A nanobody against a Bacteroides barrel domain

The starting design is a 126-residue nanobody, modelled against strands of a TonB-dependent receptor-like beta-barrel domain-containing protein from an unclassified Bacteroides.

Target: MGPAGRNVIGLSARYIWTGGFRELPIDLEASIDAGREIRIWDYGFTEKLDNYFRIDGMVYFRRNRPRYTAEWKLEIINLTNNKNELRTSYENATQSVVVEYQNNLIPLVTYRIQF

Starting nanobody: QVQLVESGGGSVQAGGSLRLSCAASGNTYSAGIMGWFRQAPGKEREGVAALFVFLGGTYYADSVKGRFTVSLDNAKNTVYLQMNSLKPEDTALYYCAAGTEIRLLGGGFTLIGAYWGQGTQVTVSA

Here is the predicted structure of the unmutated complex.
């Protein structure tokens, strides 16, 4: 813990904003009749999901010593826990169109030691 | 390079205990993390227990917390996994691993760029 044991703390953030993904519309009646997902190909990718928004944060703690450097890093993906739409799909159990979301908040911890 | 040799696997009835050993040889000075992983048929390899050699301390997967204990005998360069209260779900090929970087996620972990042993089979019957 003396001067030879320098410790460093670092911080960063990343912001991602983009327009919503586009996809082929689901033909609900056909999907119900088939018991599986059927999409309409005739008109192209006309359905638009909500805009995508994500903030990721990171903090690291680095411990420098004469014989090694150790680092802990905490990352939080989707720090604001925004519900980002990935795609629509047909759910046969409910005979409906549902929206699939990207994973919400994801904490990642990394430890690294370097000699 | 680090070479790892596991032993101690075998068959046991549910509720029983086994102790796995992992003898490490070669340049073990360069490994700061020792760990145990397992792979059941048809499943991905998963982290079981990790030991932080220089910092001290241990980390366990949620599925084995309280039942398994990882330890290190520095004099013998051997890592142990004491497995108590074994369940049929613990049946797997158990691997010893050594590395310098660990990622913790969702109650489990992975080792980055690790050296691996050949594995030892553990079978737990009902």
């Amino acid at each position: 813990m003396g001067p030879a044991g320098r410790n460093v703390i670092g911080l960063s953030a990343r912001y991602i904003w983009t327009g919503g993904f586009r996809e082929l519309p689901i033909d609900l009646e056909a999907s119900i009749d088939a018991g599986r997902e059927i999409r309409i190909w005739d008109y192209g990718f006309t359905e638009k999901l909500d805009n995508y928004f994500r903030i990721d944060g990171m903090v690291y703690f680095r411990r420098n010593r004469p014989r090694y450097t150790a680092e802990w890093k905490l990352e939080i993906i989707n720090l604001t826990n925004n519900k980002n739409e990935l795609r629509t799909s047909y759910e046969n159990a409910t005979q409906s169109v549902v929206v699939e979301y990207q994973n919400n908040l994801i904490p990642l911890v990394t430890y690294r030691i370097q000699f | 390079q680090v070479q790892l040799v596991e032993s101690g696997g075998g068959s046991v009835q549910a509720g029983g205990s086994l102790r796995l050993s992992c003898a490490a040889s070669g340049n073990t000075y360069s490994a700061g993390i020792m760990g145990w992983f397992r792979q059941a048929p048809g499943k991905e390899r998963e982290g079981v227990a990790a030991l932080f050699v220089f910092l001290g301390g241990t980390y366990y997967a949620d599925s084995v917390k309280g039942r398994f204990t990882v330890s290190l005998d520095n004099a013998k360069n051997t890592v142990y996994l004491q497995m108590n209260s074994l369940k049929p779900e613990d049946t797997a090929l158990y691997y010893c691993a050594a590395g310098t970087e660990i990622r913790l996620l969702g109650g489990g972990f992975t080792l980055i760029g690790a050296y691996w042993g050949q594995g030892t089979q553990v079978t737990v019957s009902a």

Numbering is sequential along each chain. In CDR3, the binder's Thr100, Ile102 and Leu104 form backbone hydrogen bonds with the target's Ile113, Tyr111 and Val109, like an added strand. From CDR2, Phe52 and Leu55 rest on the target's Trp72 and Tyr111, and Phe54 on Ile113 and Phe115. All structures and the effects of all changes are inferred by computation, not measured. Changed residues are always the binder's, and each round is compared with the best design so far.

With serine in place of Arg103 in CDR3, the binder is predicted to bind worse. Arginine only grazes the target's Val109 and Thr110, yet the serine variant has no reliable pose. Such light contact does not explain the loss.

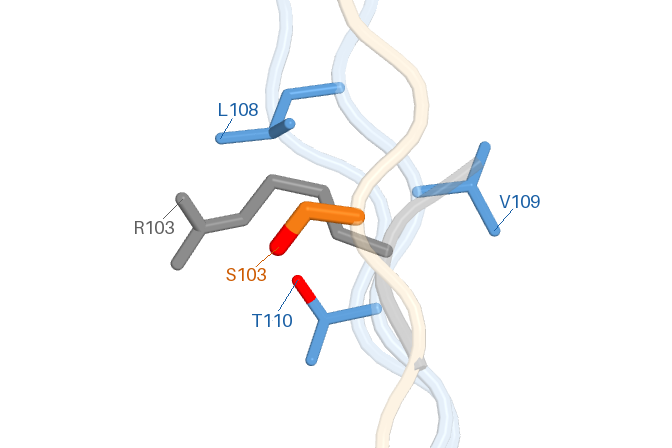
Serine (orange) in place of Arg103 (gray), with the target's Leu108, Val109 and Thr110 (blue). In every panel, a dashed line is a polar contact in that particular model; the text follows the consensus of the predictions, so the two can differ.

Following a change to leucine in place of Thr100, predicted binding is about as strong as before. Leucine retains the backbone bond and packing with the target's Ile113 and also reaches Phe115, to no evident benefit. Threonine stays.

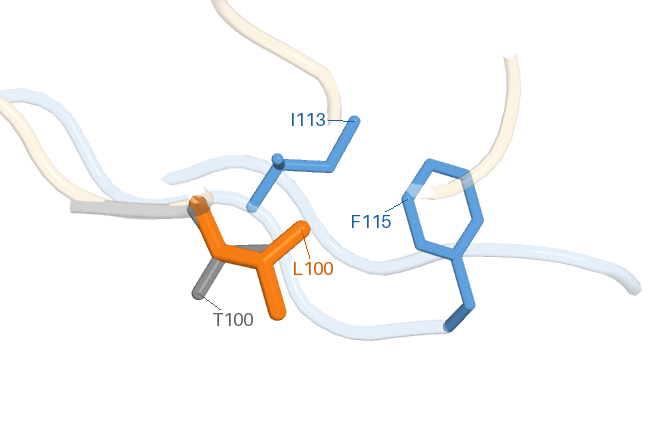
Leucine in place of Thr100, with the target's Ile113 and Phe115.

When it comes to isoleucine in place of Phe52, predicted binding gets worse. The phenylalanine ring lies against the target's Trp72 and Tyr111, while the variant cannot be placed with confidence. Isoleucine branches next to the backbone, which may fit this aromatic patch poorly.

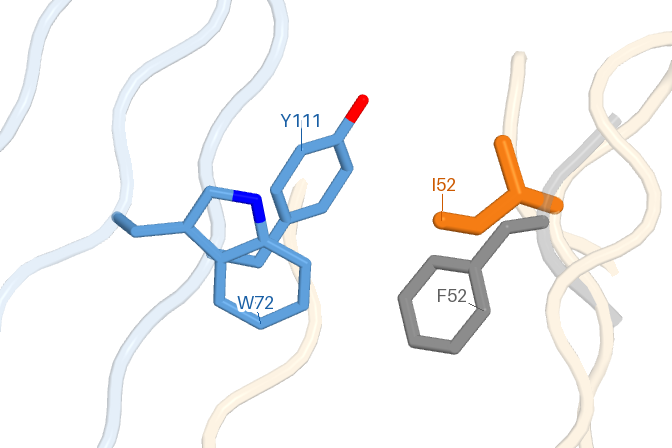
Isoleucine in place of Phe52, overlaid on the earlier pose, with the target's Trp72 and Tyr111.

If glutamate is put in place of Arg103, the binder is expected to bind worse. A negative side chain replaces a positive one beside the target's Val109 and Thr110, and the pose becomes uncertain. Neutral serine also loses ground, so charge reversal is unlikely to be the whole story.

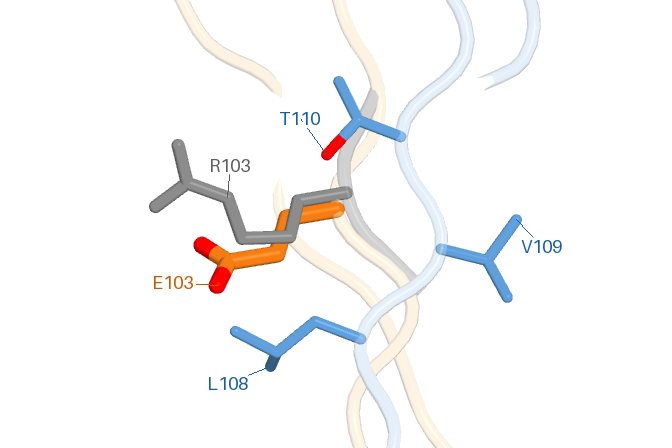
Glutamate in place of Arg103, overlaid on the earlier pose, with the target's Leu108, Val109 and Thr110.

With glycine in place of Thr100, modelled binding is weaker, and no dependable pose emerges. Glycine has no side chain to lay against the target's Ile113, and its flexibility may loosen the backbone pairing there.

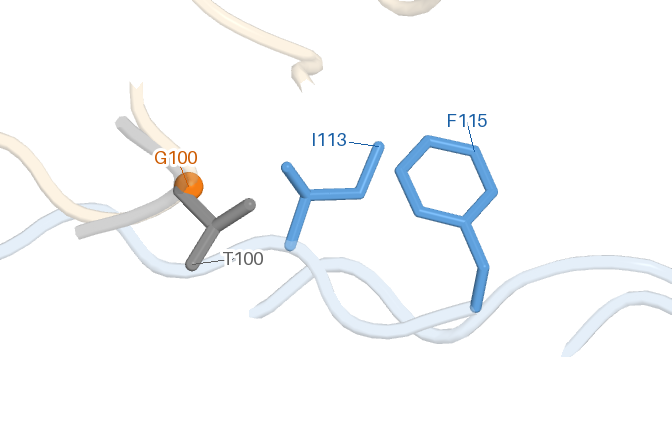
Glycine in place of Thr100, with the target's Ile113 and Phe115.

Following a change to serine in place of Leu104, the binder is predicted to bind more weakly. Leucine both pairs with and packs against the target's Val109. The variant's placement is unclear, but small, polar serine probably covers that hydrophobic neighbor poorly.

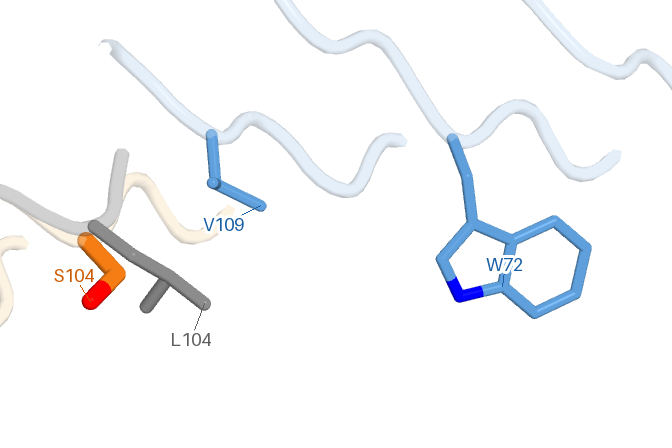
Serine in place of Leu104, with the target's Trp72 and Val109.

Now, when it comes to asparagine in place of Thr100, predicted binding gets better. Asparagine preserves the backbone bond and packing with the target's Ile113 and adds Phe115. Leucine reaches the same residues without a gain, so these contacts alone do not explain it. Asn100 is carried forward.

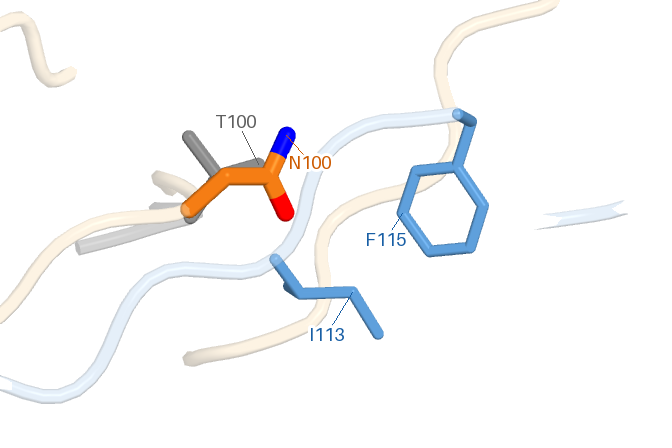
Asparagine in place of Thr100, with the target's Ile113 and Phe115.

If valine is put in place of Phe54, the binder is expected to bind better. Valine still touches the target's Ile113 and Phe115 and now meets Tyr68 too. A compact hydrophobic side chain may let CDR2 settle closer. Val54 joins the best design so far.

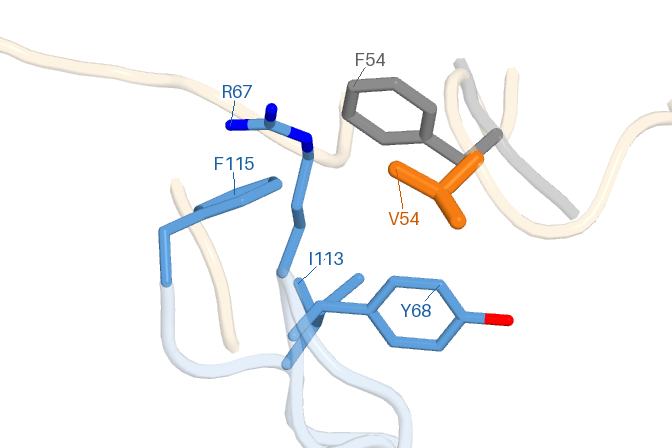
Valine in place of Phe54, with the target's Tyr68, Ile113 and Phe115.

With leucine in place of Phe52, predicted binding is about the same. Phenylalanine at this stage packs only against the target's Tyr111. Leucine adds Trp72, but the binder's Leu55 loses it, so the two effects may cancel. A ring appears dispensable here, though Phe52 is kept.

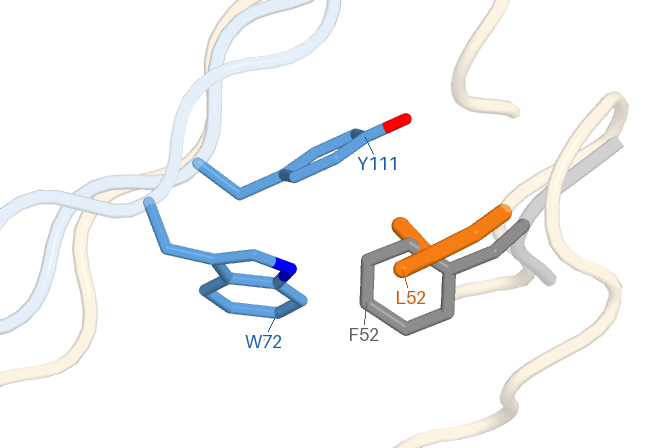
Leucine in place of Phe52, with the target's Trp72 and Tyr111.

Following two changes, tyrosine in place of Gly32 and isoleucine in place of Leu104, predicted binding is far weaker, with no trustworthy pose. Gly32, in CDR1, skims the target's Ile113 and Phe115, where a ring might crowd. Isoleucine might instead disturb the fit against Val109. The pair does not separate these possibilities.

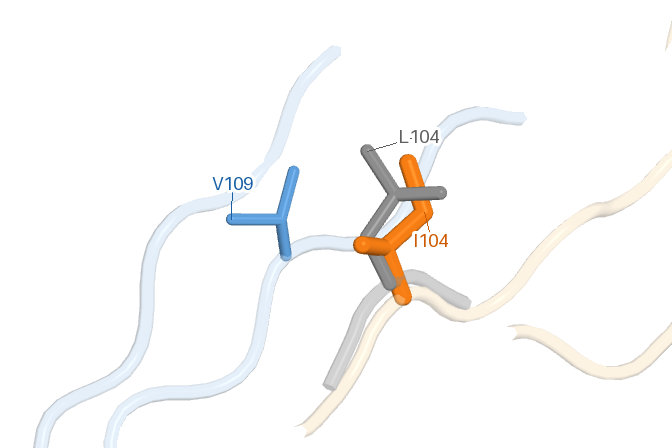
Isoleucine in place of Leu104, with the target's Val109.

When it comes to alanine in place of Arg103, modelled binding gets far worse, and the pose is unresolved. Arginine brushes the target's Leu108, Val109 and Thr110. Taken with serine and glutamate, this suggests that length or positive charge matters more than those faint contacts reveal.

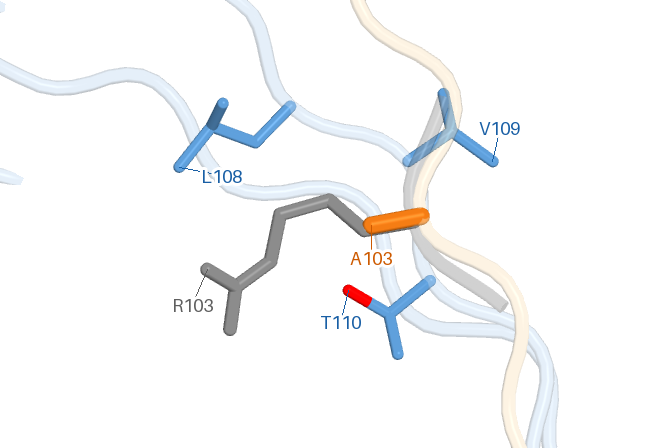
Alanine in place of Arg103, overlaid on the earlier pose, with the target's Leu108, Val109 and Thr110.

If tryptophan is put in place of Val54 and asparagine in place of Leu104, the binder is expected to bind far worse. The variant finds no convincing position. Tryptophan may be too bulky among the target's Tyr68, Ile113 and Phe115, and asparagine too polar for Val109, but neither is tested alone.

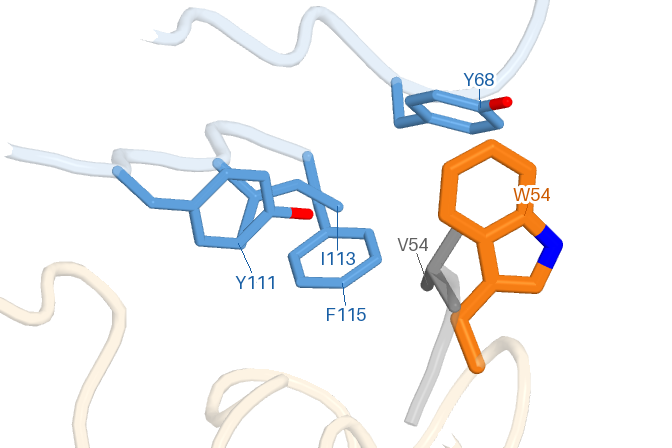
Tryptophan in place of Val54, overlaid on the earlier pose, with the target's Tyr68, Tyr111, Ile113 and Phe115.

With tryptophan in place of Phe52, computed binding is about level. The larger ring holds the target's Tyr111 and adds Trp72. This position seems to accept hydrophobic side chains of varied size that branch farther out than isoleucine does. Phe52 remains.

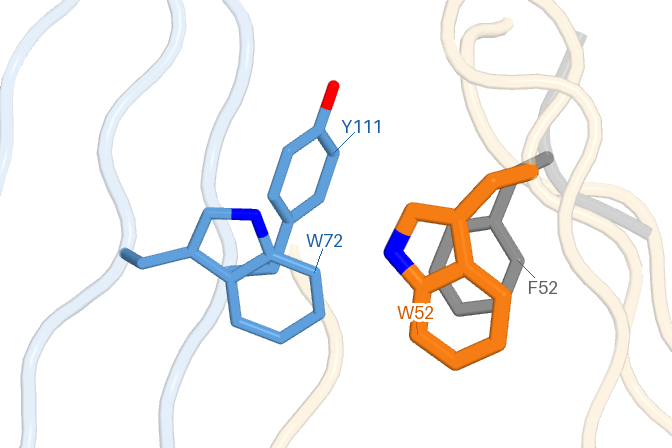
Tryptophan in place of Phe52, with the target's Trp72 and Tyr111.

Following the introduction of glutamate in place of Leu55 and phenylalanine in place of Leu104, the binder is predicted to bind more strongly. Leu55 lies on the target's Trp72 and Tyr111. Glutamate gives up Trp72 but forms a salt bridge with Arg63, and both packs against and hydrogen bonds to Tyr68 and Tyr111. A carboxylate suits this cluster of a positive charge and tyrosine hydroxyls.

Meanwhile, Phe104 keeps the backbone bond and packing with the target's Val109 and picks up Trp72, while the binder's Asn100 loses touch with Phe115. The changes look complementary, but neither can be credited alone. Both are carried forward.

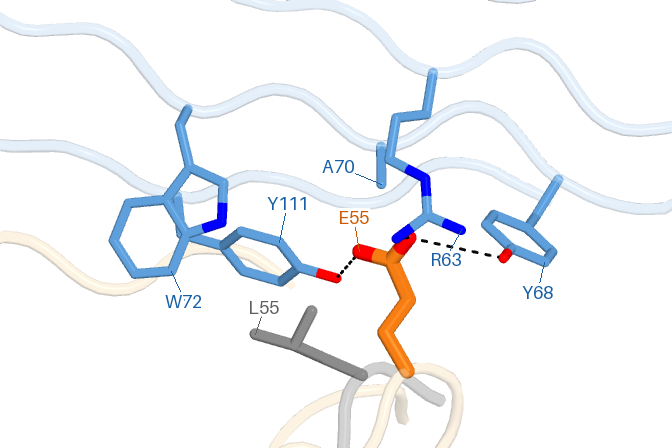
Glutamate in place of Leu55, with the target's Arg63, Tyr68, Trp72 and Tyr111.

Now, when it comes to aspartate in place of Glu101 and glycine in place of Ile102, predicted binding gets worse. Aspartate gains a salt bridge with the target's Arg112 but leaves Thr110. Glycine keeps the backbone bond to Tyr111 and loses the packing. The binder's Arg103 now rests on Thr110, close to the like charge of Arg112, and Glu55 loses its hydrogen bond to Tyr68. These costs apparently outweigh the new salt bridge.

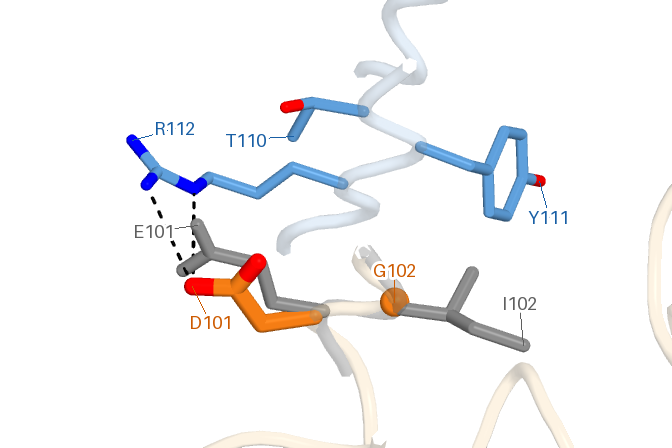
Aspartate in place of Glu101 and glycine in place of Ile102, with the target's Thr110, Tyr111 and Arg112.

If threonine is put in place of Asn100 and proline in place of Ile112, the binder is expected to bind about equally well. Threonine meets the target's Ile113 just as asparagine does, and the binder's position 112 has no stable contact either way. Asparagine's earlier advantage may depend on context, or proline may mask it. Neither change is kept.

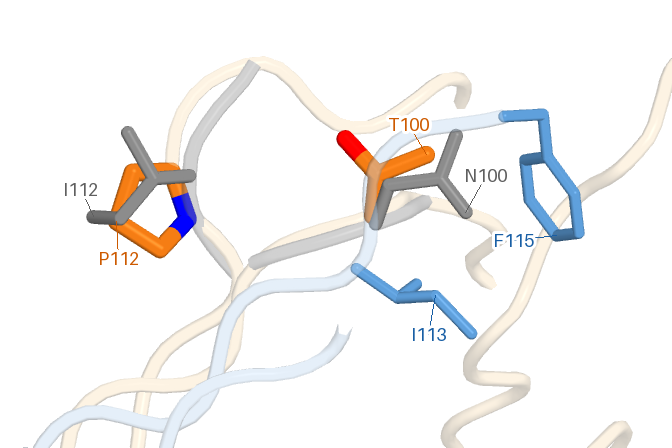
Threonine in place of Asn100 and proline in place of Ile112, with the target's Ile113 and Phe115.

With aspartate in place of Ser30 in CDR1, predicted binding is essentially unchanged. A glancing touch on the target's Phe115 becomes packing, but a carboxylate presumably gains little from a hydrophobic ring. Serine stays.

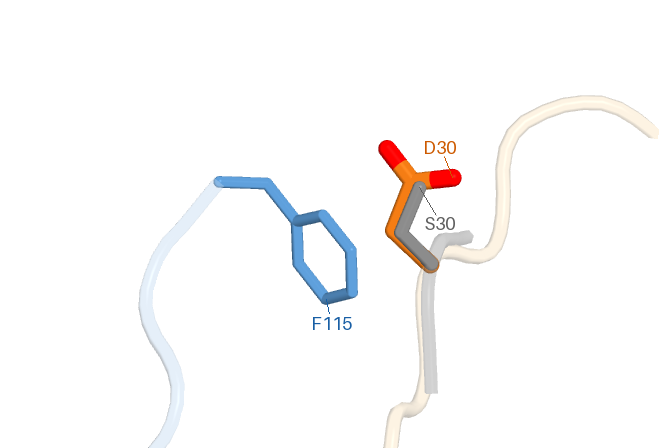
Aspartate in place of Ser30, with the target's Phe115.

Following a change to glutamate in place of Asn100 and lysine in place of Arg103, predicted binding is about as strong as before. Glutamate keeps the backbone bond to the target's Ile113 but shifts its packing to Phe115. Lysine settles against Leu108, which arginine only brushes. In this pairing, another long, positive side chain seems acceptable at 103. Neither change is adopted.

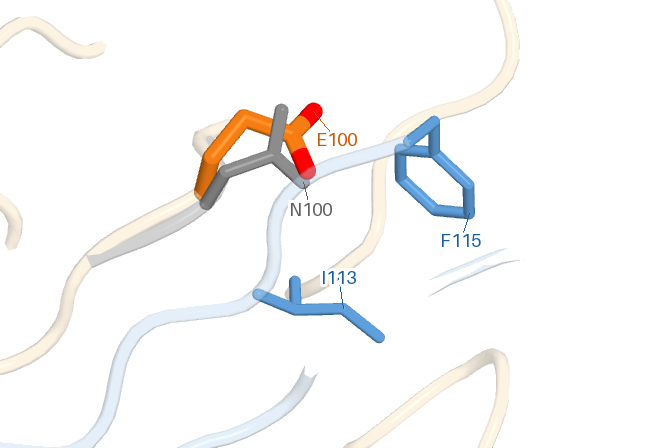
Glutamate in place of Asn100, with the target's Ile113 and Phe115.

The best design overall carries Val54, Glu55, Asn100 and Phe104. It is predicted to bind far better than the start, with moderate confidence in its modelled interface.

Final nanobody: QVQLVESGGGSVQAGGSLRLSCAASGNTYSAGIMGWFRQAPGKEREGVAALFVVEGGTYYADSVKGRFTVSLDNAKNTVYLQMNSLKPEDTALYYCAAGNEIRFLGGGFTLIGAYWGQGTQVTVSA

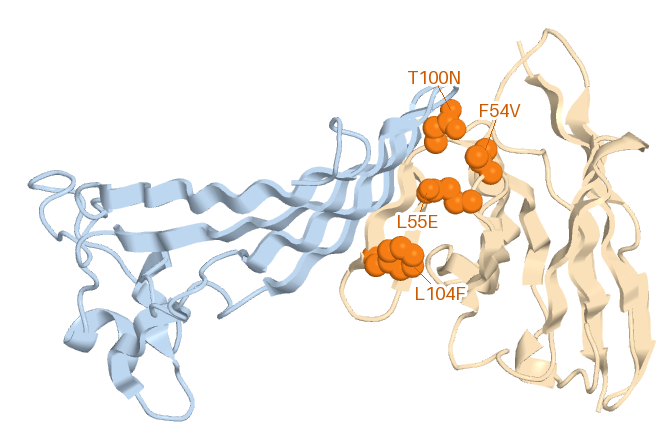
The final complex, with the target pale blue, the binder pale orange and the changed side chains as orange spheres.

The predictions favor a CDR3 whose backbone pairs with the target's Ile113, Tyr111 and Val109 through binder positions 100, 102 and 104. Position 100 accepts several side chains, with asparagine ahead in a direct comparison. Glu101 with Ile102 is preferred to the shorter pair tried, 103 favors length and positive charge, and 104 suits leucine or, alongside Glu55, phenylalanine.

In CDR2, they favor phenylalanine, leucine or tryptophan at 52, compact valine at 54, and, together with Phe104, glutamate at 55 facing the target's Arg63, Tyr68 and Tyr111. They argue against glycine at 100, isoleucine at 52, short or acidic residues at 103, and serine at 104. Bulky rings at 32 and 54, glycine at 102, and isoleucine or asparagine at 104 are also suspect, though each appears only in a pair.